Swaps in a minibinder against a Neisseria deaminase

The target is a deaminase from Neisseria.

Target sequence: MVAGSVSAQVAISAKPTSVTRYLSNDSAPALRQALTAESQRVRMKLPEEYRQIGNLAIAKIDVKGLPQRMEAFSSFQKGEHGFISLPETKIFKPISVDKYQNIAFPPRGTLRNIDGEYKLLETIAQQLGNNRNVSGRIDLFTELKACQSCSNVILEFRNRYPNIQLNIFTGK

Starting binder: QYDVYDFEKGGLVELTEEEAEKNPYFQFLVREAEKESSKEELYKEFKKFFLKEKGISEKEAKEQLKANFRMFLLQLKEARQ

Backbone model:
Amino acid sequence: MVAGSVSAQVAISAKPTSVTRYLSNDSAPALRQALTAESQRVRMKLPEEYRQIGNLAIAKIDVKGLPQRMEAFSSFQKGEHGFISLPETKIFKPISVDKYQNIAFPPRGTLRNIDGEYKLLETIAQQLGNNRNVSGRIDLFTELKACQSCSNVILEFRNRYPNIQLNIFTGK
Amino acid sequence: QYDVYDFEKGGLVELTEEEAEKNPYFQFLVREAEKESSKEELYKEFKKFFLKEKGISEKEAKEQLKANFRMFLLQLKEARQ
């Protein structure tokens, strides 16, 4: 009893504050719903052969000096139809994962540099560069939930730009 | 609500405060965040934790250990902020 009580009190008082400062599907369901509806509108702008495939990602950006919006589509690597191109790897190193989401080198693993989260966050980071103290907010929506490679770039971005609130929402 | 890395699912998962308090990785993260440990000491403790939780040998986990330790360090830095 006494040991359990002390452990519970210490755990509560010591919990990391940075882990609780972000919005997500469960903490901001109305925002998630609005972003989902926006993604459906963006999909209707795709050529017909792409409307039912691939993964769409949208960044809503409130950071001084950046565009207010960027969109990425898994099949478009050259800036087609207003979607961002595949960025060169300069800031964040993409990782490879196998079909079970475990880290694995090629050929067993597939490099995840075409994922919307990676493309958007790398593109944004290249525009911010070494301006690591910039403040703001980014709401990033993806239709599919983050994989291990996307979780890595999300954590790296948050670490590099600690004054930007990077919120992640998913359609599923 | 906590974004906690789940090694079984291979990504960040959203946990309530009650769920996080029972989550073995979150417990490990909080304990290590309260310490002043060298990177070498952190790796030793992380490897022990990771191999126990995955139930695999060090040889089987070689690639996973390096990358997941890096992700642990990123999350540890956030936890200390």

All structures and binding effects described here are computer predictions, not measurements.

The first variant combines E17L and L74A. In the starting binder, the initial reference, Glu17 forms a salt bridge with target Lys15, and Leu74 packs against target Leu155, Glu156 and Asn159. Predicted binding is weaker, and no reliable pose emerges. Leucine cannot pair with a charge and alanine covers little surface, so either loss could be responsible.

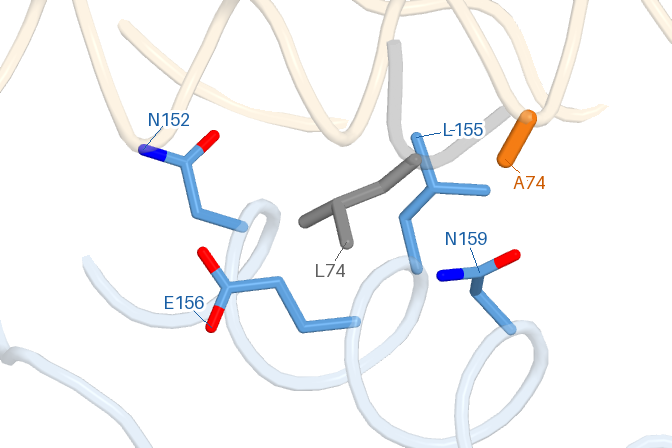
L74A beside target Leu155, Glu156 and Asn159, with the old side chain gray, the new one orange and target residues blue. These views use one predicted model apiece and draw its polar contacts as dashes; some don't hold up in repeat predictions, and the text doesn't count them.

F26P and E78V replace binder Phe26, which rests on target Pro16, and Glu78, which grazes target Ser18, Tyr22, Leu155 and Arg158. The pair is expected to reduce affinity. The binder's placement becomes uncertain, possibly because proline both removes an aromatic contact and strains its helix.

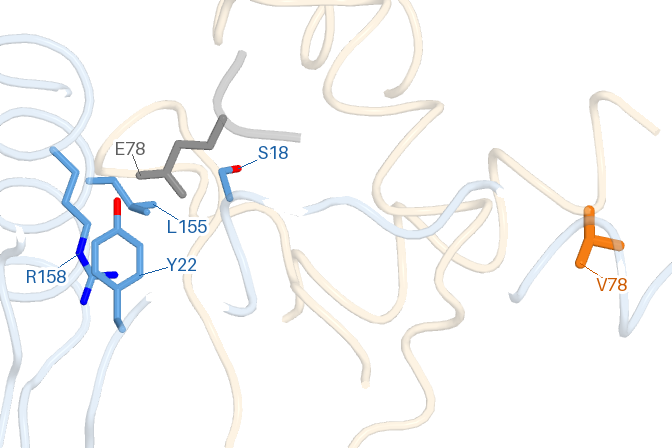
E78V, overlaid on the reference pose, near target Tyr22, Leu155 and Arg158.

The next variant carries E17T, Q64H and R70F. Binder Glu17 and Arg70 form salt bridges with target Lys15 and Glu156, respectively, while Gln64 brushes target Asn102 and Ile103. Computed binding goes down, with no dependable pose. Giving up the charge pairs is a plausible cause.

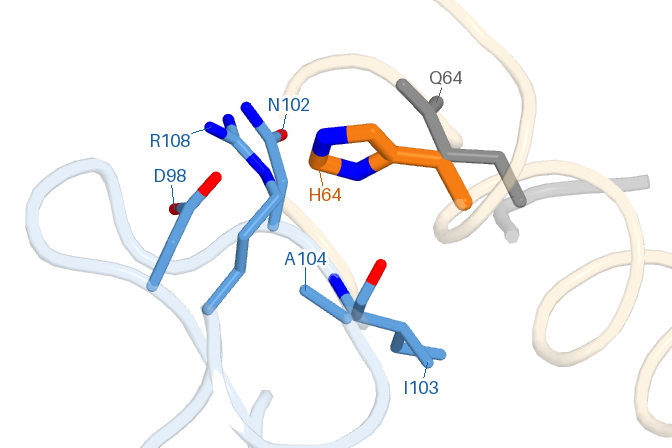
Q64H near target Asn102, Ile103 and Ala104.

E78H and A79S alter the binder's last helix, where Glu78 is in light contact and Ala79 packs on target Pro16. Predicted binding is weaker, and the complex is poorly defined. A polar serine may suit the proline ring less well, although the histidine could also contribute.

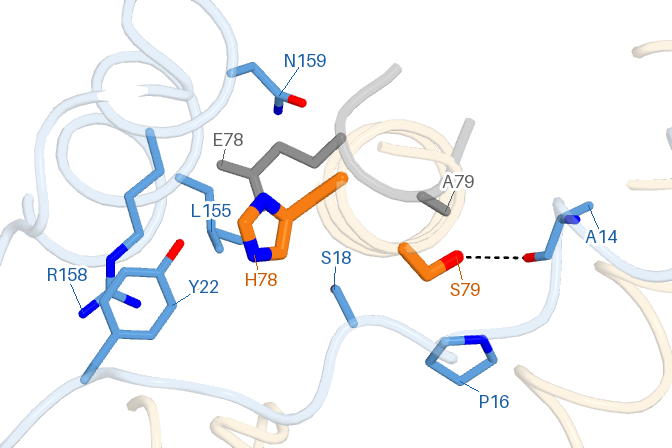
E78H and A79S near target Pro16, Ser18, Tyr22 and Arg158.

In the variant with E21M and V30N, binder Glu21 has no lasting target contact to lose, whereas Val30 lies against target Pro16. Computed binding is essentially unchanged, and the reference is kept. Met21 now packs on Pro16, and Asn30 hydrogen-bonds to target Thr17 and the backbone of Ser18. These gains may be offset as binder Glu34 and Ala79 lose their packing on target Ala14 and Pro16.

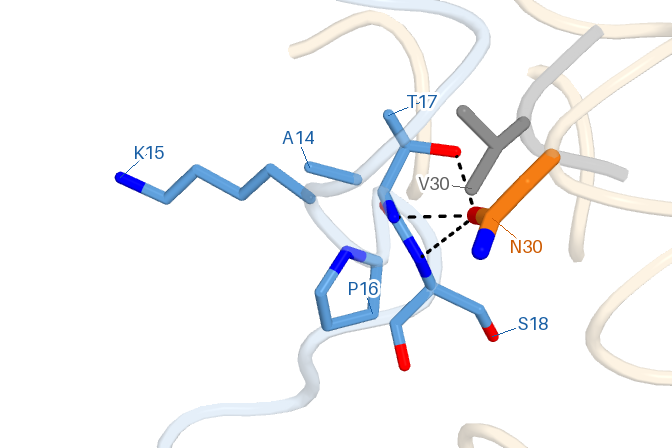
V30N beside target Pro16, Thr17 and Ser18.

E14R, A67G and M71I come next. Binder Glu14 hydrogen-bonds to target Ser24 but lies against the like-charged Asp26. Ala67 packs on target Ile103, and Met71 on target Ser151 and Asn152. Predicted binding is much stronger, and this variant becomes the reference.

Arg14 keeps the Ser24 bond, packs on target Val19 and hydrogen-bonds to the backbone of target Tyr22. Relief of the repulsion from Asp26 may help, although the arginine now approaches target Arg158. Gly67 and Ile71 touch the target only lightly, while binder Tyr2, Asp3 and Glu63 gain packing. The smaller residues may let the binder settle differently, but no single swap can be credited.

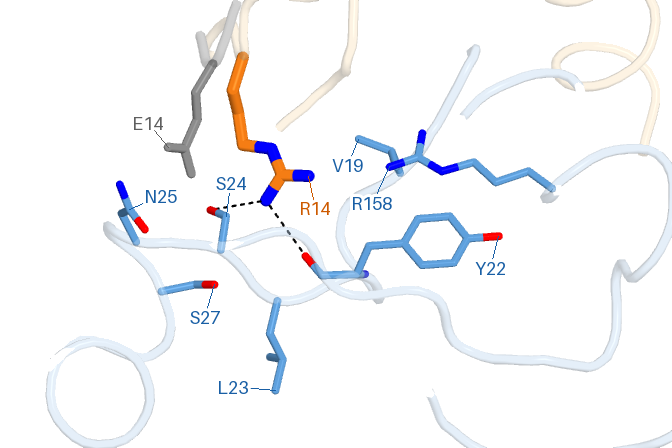
E14R near target Val19, Tyr22, Ser24 and Arg158.

D3E and Y5E fall in the binder's first strand. Asp3 touches target Val19 and pairs with Arg158, while Tyr5 hydrogen-bonds to target Gln148 and packs against it and Ser151. Computed binding drops sharply, leaving no credible pose. The first swap preserves a charge, whereas the second replaces an aromatic ring with an acid and seems the likelier cause.

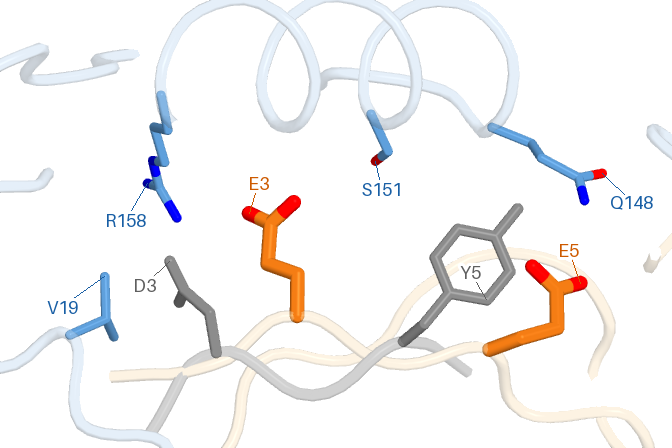
D3E and Y5E, overlaid on the reference pose, with target Val19, Gln148, Ser151 and Arg158.

Another variant changes Tyr5 through Y5S, together with E34W and E63Y. Binder Glu34 only skims target Ala11 and Ala14. Glu63 packs on target Ala104 and Phe105, hydrogen-bonds to the Phe105 backbone and forms a salt bridge with Arg108. The swaps are expected to reduce affinity greatly, and the binder finds no clear position. Loss of the ring at position 5, the acid at 63, or both could explain this.

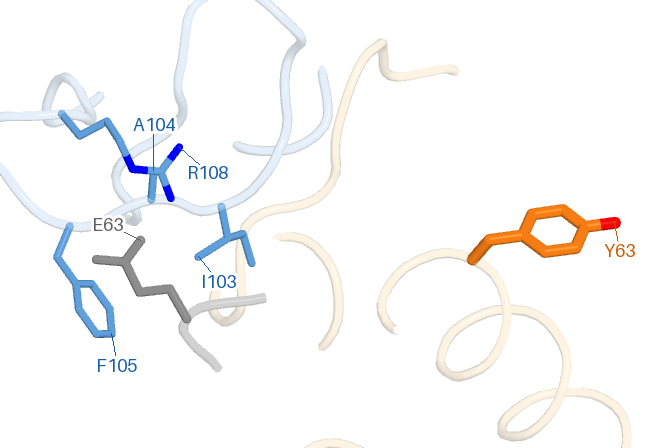
E63Y, overlaid on the reference pose, near target Ala104, Phe105 and Arg108.

E8N and A79L replace binder Glu8, a loop residue without a steady target contact, and Ala79, now only just reaching target Pro16 and Thr17. Computed binding goes up, and both swaps enter the reference. Asn8 stays out of contact, while Leu79 packs on target Ala14 and Pro16, and binder Tyr2 shifts toward target Val19 and Thr20. Better coverage of a nonpolar patch by leucine is the likely reason, though it is not tested alone.

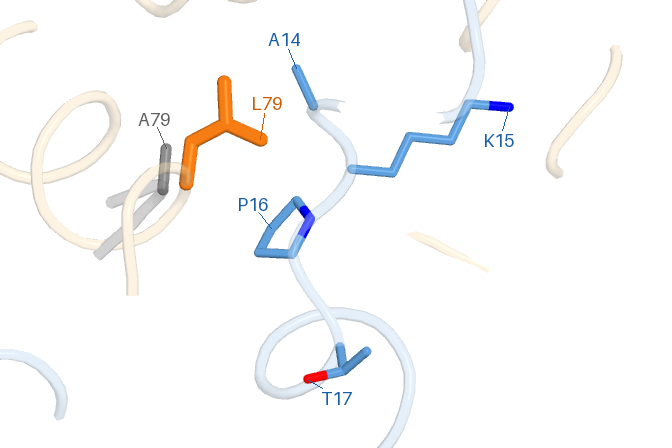
A79L beside target Ala14 and Pro16.

D3E and Y5E are then combined with L73E. In this reference, binder Asp3 pairs with target Arg158, Tyr5 packs on target Ser151, and Leu73 makes no consistent contact. Predicted binding is much weaker, with no trustworthy pose. Every variant lacking Tyr5 has fared this way, which suggests that its ring helps seat the strand.

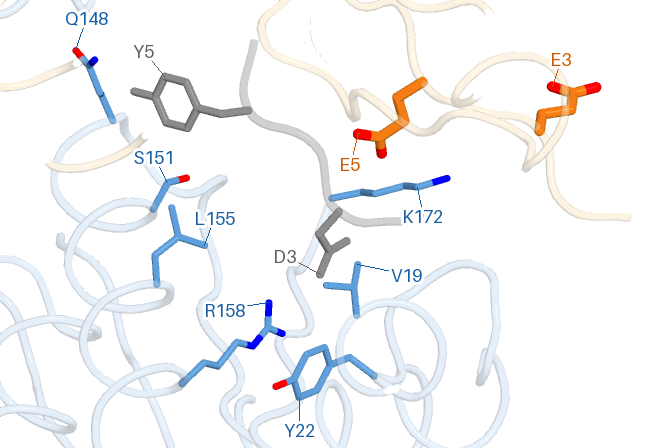
D3E and Y5E, overlaid on the reference pose, near target Gln148, Ser151 and Arg158.

The following variant contains Q1R, L12M and E78K. Binder Gln1 grazes target Val19, Thr20 and Ser27, and Glu78 packs on Val19. Leu12 packs on target Ser151 and Leu155 and makes a backbone hydrogen bond to Ser151. Computed binding falls steeply, and the pose is unresolved. Lysine may be repelled by nearby target Arg158, or methionine may fit less well than leucine.

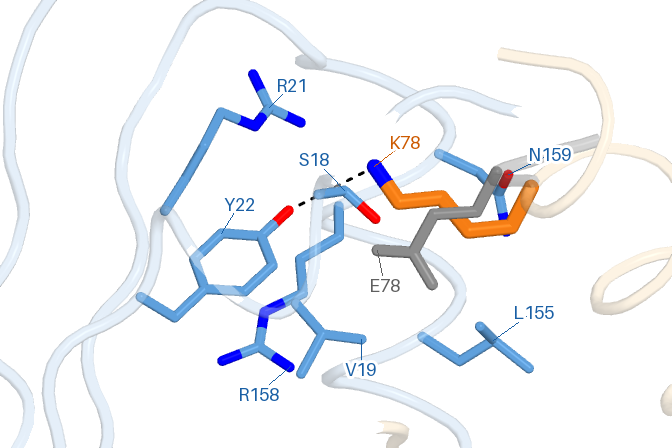
E78K near target Val19, Arg21, Tyr22 and Arg158.

K9N accompanies R14E and I71M, which restore starting residues. Binder Lys9 brushes target Gln101, Arg14 hydrogen-bonds to target Tyr22 and Ser24, and Ile71 lightly touches target Asn152 and Leu155. The combination is expected to reduce affinity. Asn9 stays marginal, and Met71 packs more fully on those same residues, while binder Arg70 loses some packing. Glu14 keeps the Ser24 bond but gives up the Tyr22 bond and again faces target Asp26. This supports a preference for arginine at 14 without isolating it.

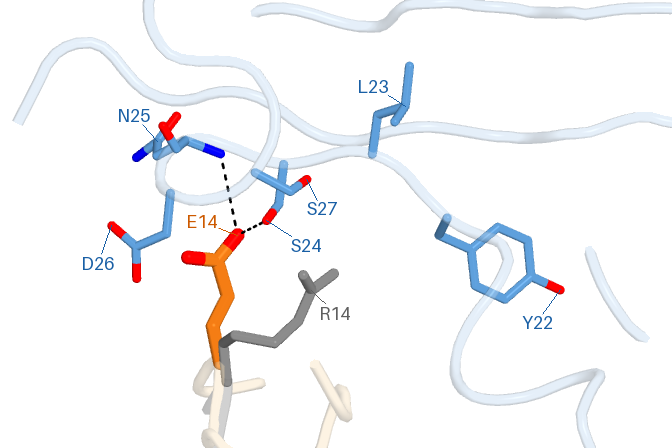
R14E near target Tyr22, Ser24 and Asp26.

D3E and L73E appear next with E36P. Binder Asp3 holds the salt bridge to target Arg158, while neither Glu36 nor Leu73 steadily touches the target. Predicted binding is stronger, making this the new reference.

The longer Glu3 keeps the salt bridge and also packs on target Thr20. Binder Gln1 gains a backbone-to-backbone hydrogen bond with Thr20, and Arg14 packs there too, although Tyr2 trades that contact for target Ser18. Pro36 and Glu73 remain out of contact, so any contribution from them is probably indirect. Because D3E and L73E are tolerated here, Y5E is the likely cause of the earlier predicted losses involving them.

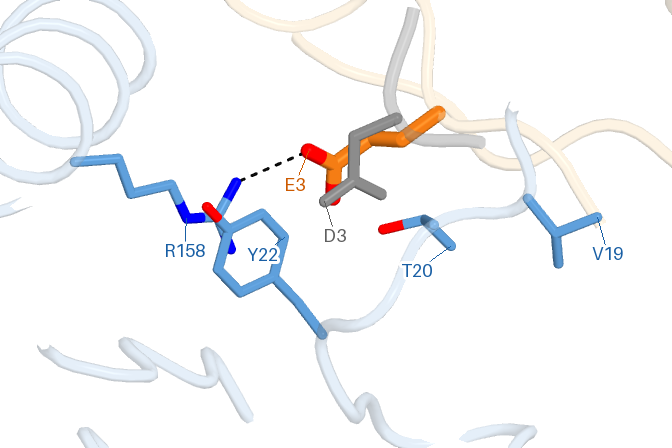
D3E beside target Thr20 and Arg158.

E63L and L74F both lie on the binder's last helix. Glu63 engages target Ala104, Phe105 and Arg108, and Leu74 sits against target Leu155, Glu156 and Asn159. Computed binding goes down substantially. Leu63 retains only the Phe105 packing, without the hydrogen bond or salt bridge, which probably accounts for some of the decline. Phe74 touches the same residues as leucine, but its bulk may displace the helix, since binder Lys77 loses a hydrogen bond to Asn159 and Leu79 loses contact with target Ser18.

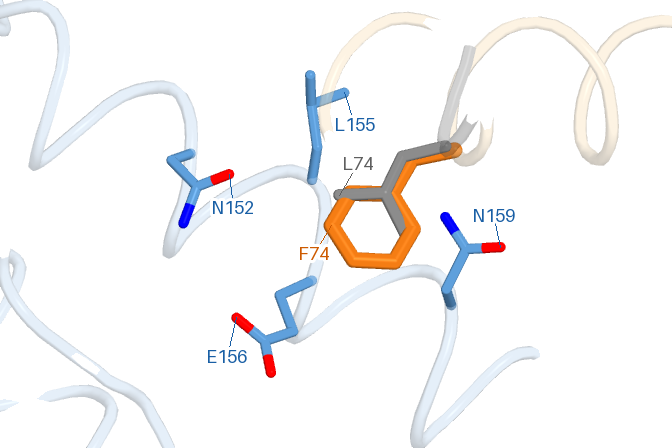
L74F against target Leu155, Glu156 and Asn159.

L12M is paired with I71S. Binder Leu12 makes backbone hydrogen bonds to target Gln148 and Ser151 and packs on Ser151 and Leu155, while Ile71 rests on target Asn152. Predicted binding is far weaker. Met12 keeps the packing but loses the Gln148 bond, and Ser71 trades packing for a hydrogen bond to Asn152. Binder Glu3 and Arg14 also lose contact with target Thr20. The branched side chains may hold the interface in better register.

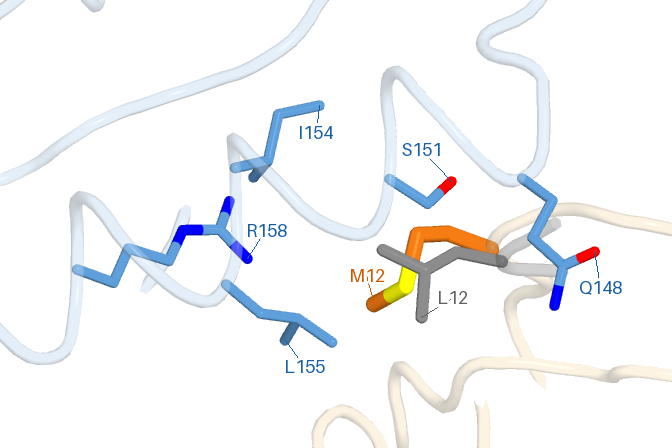
L12M near target Gln148, Ser151 and Leu155.

L12S and N68F replace the same binder Leu12, along with Asn68, which only skirts target Ile103. They are expected to reduce affinity markedly, and no convincing pose remains. Serine is probably too small and polar to cover target Leu155, though the added phenylalanine may also interfere.

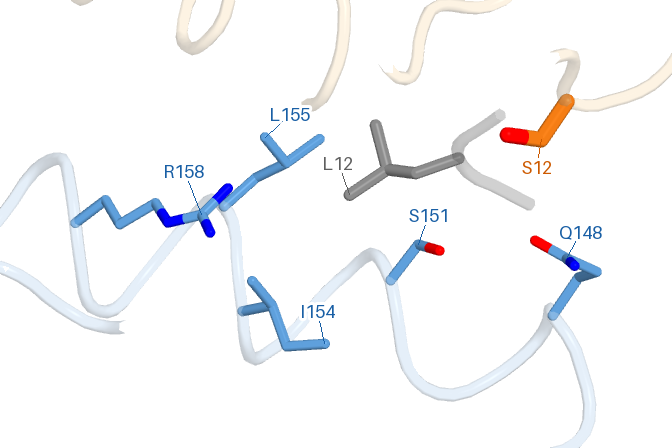
L12S, overlaid on the reference pose, near target Gln148, Ser151 and Leu155.

The best design overall is the last reference, carrying D3E, E8N, E14R, E36P, A67G, M71I, L73E and A79L. Its predicted binding is much stronger than that of the starting binder, and its interface is modelled with confidence.

Final binder: QYEVYDFNKGGLVRLTEEEAEKNPYFQFLVREAEKPSSKEELYKEFKKFFLKEKGISEKEAKEQLKGNFRIFELQLKELRQ

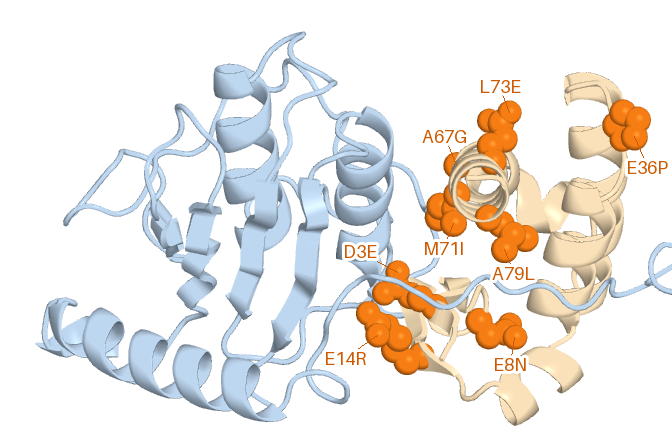
The final complex, with the target pale blue, the binder pale orange and side chains that differ from the start as orange spheres.

The predictions favor nonpolar side chains of the right shape along the target helix from Gln148 to Asn159: an aromatic Tyr5, branched Leu12 and Ile71, and Leu74, with the backbone at position 12 hydrogen-bonded to the target. On the target loop from Ala14 to Ser24, they favor packing by binder Tyr2, Phe26 and Leu79, and an arginine at 14 that reaches target Tyr22 and Ser24. Complementary charges surround these contacts, with binder Glu3 facing target Arg158, Glu17 facing Lys15, Glu63 facing Arg108 and Arg70 facing Glu156.

The predictions disfavor removing those charge pairs, placing an acid at binder position 14 beside target Asp26, or putting proline at 26. They also argue against small or polar residues at 5, 12 and 71, methionine at 12, alanine or phenylalanine at 74, and the replacements tried for Glu78. Because every variant combines swaps, each preference for a single position remains an inference.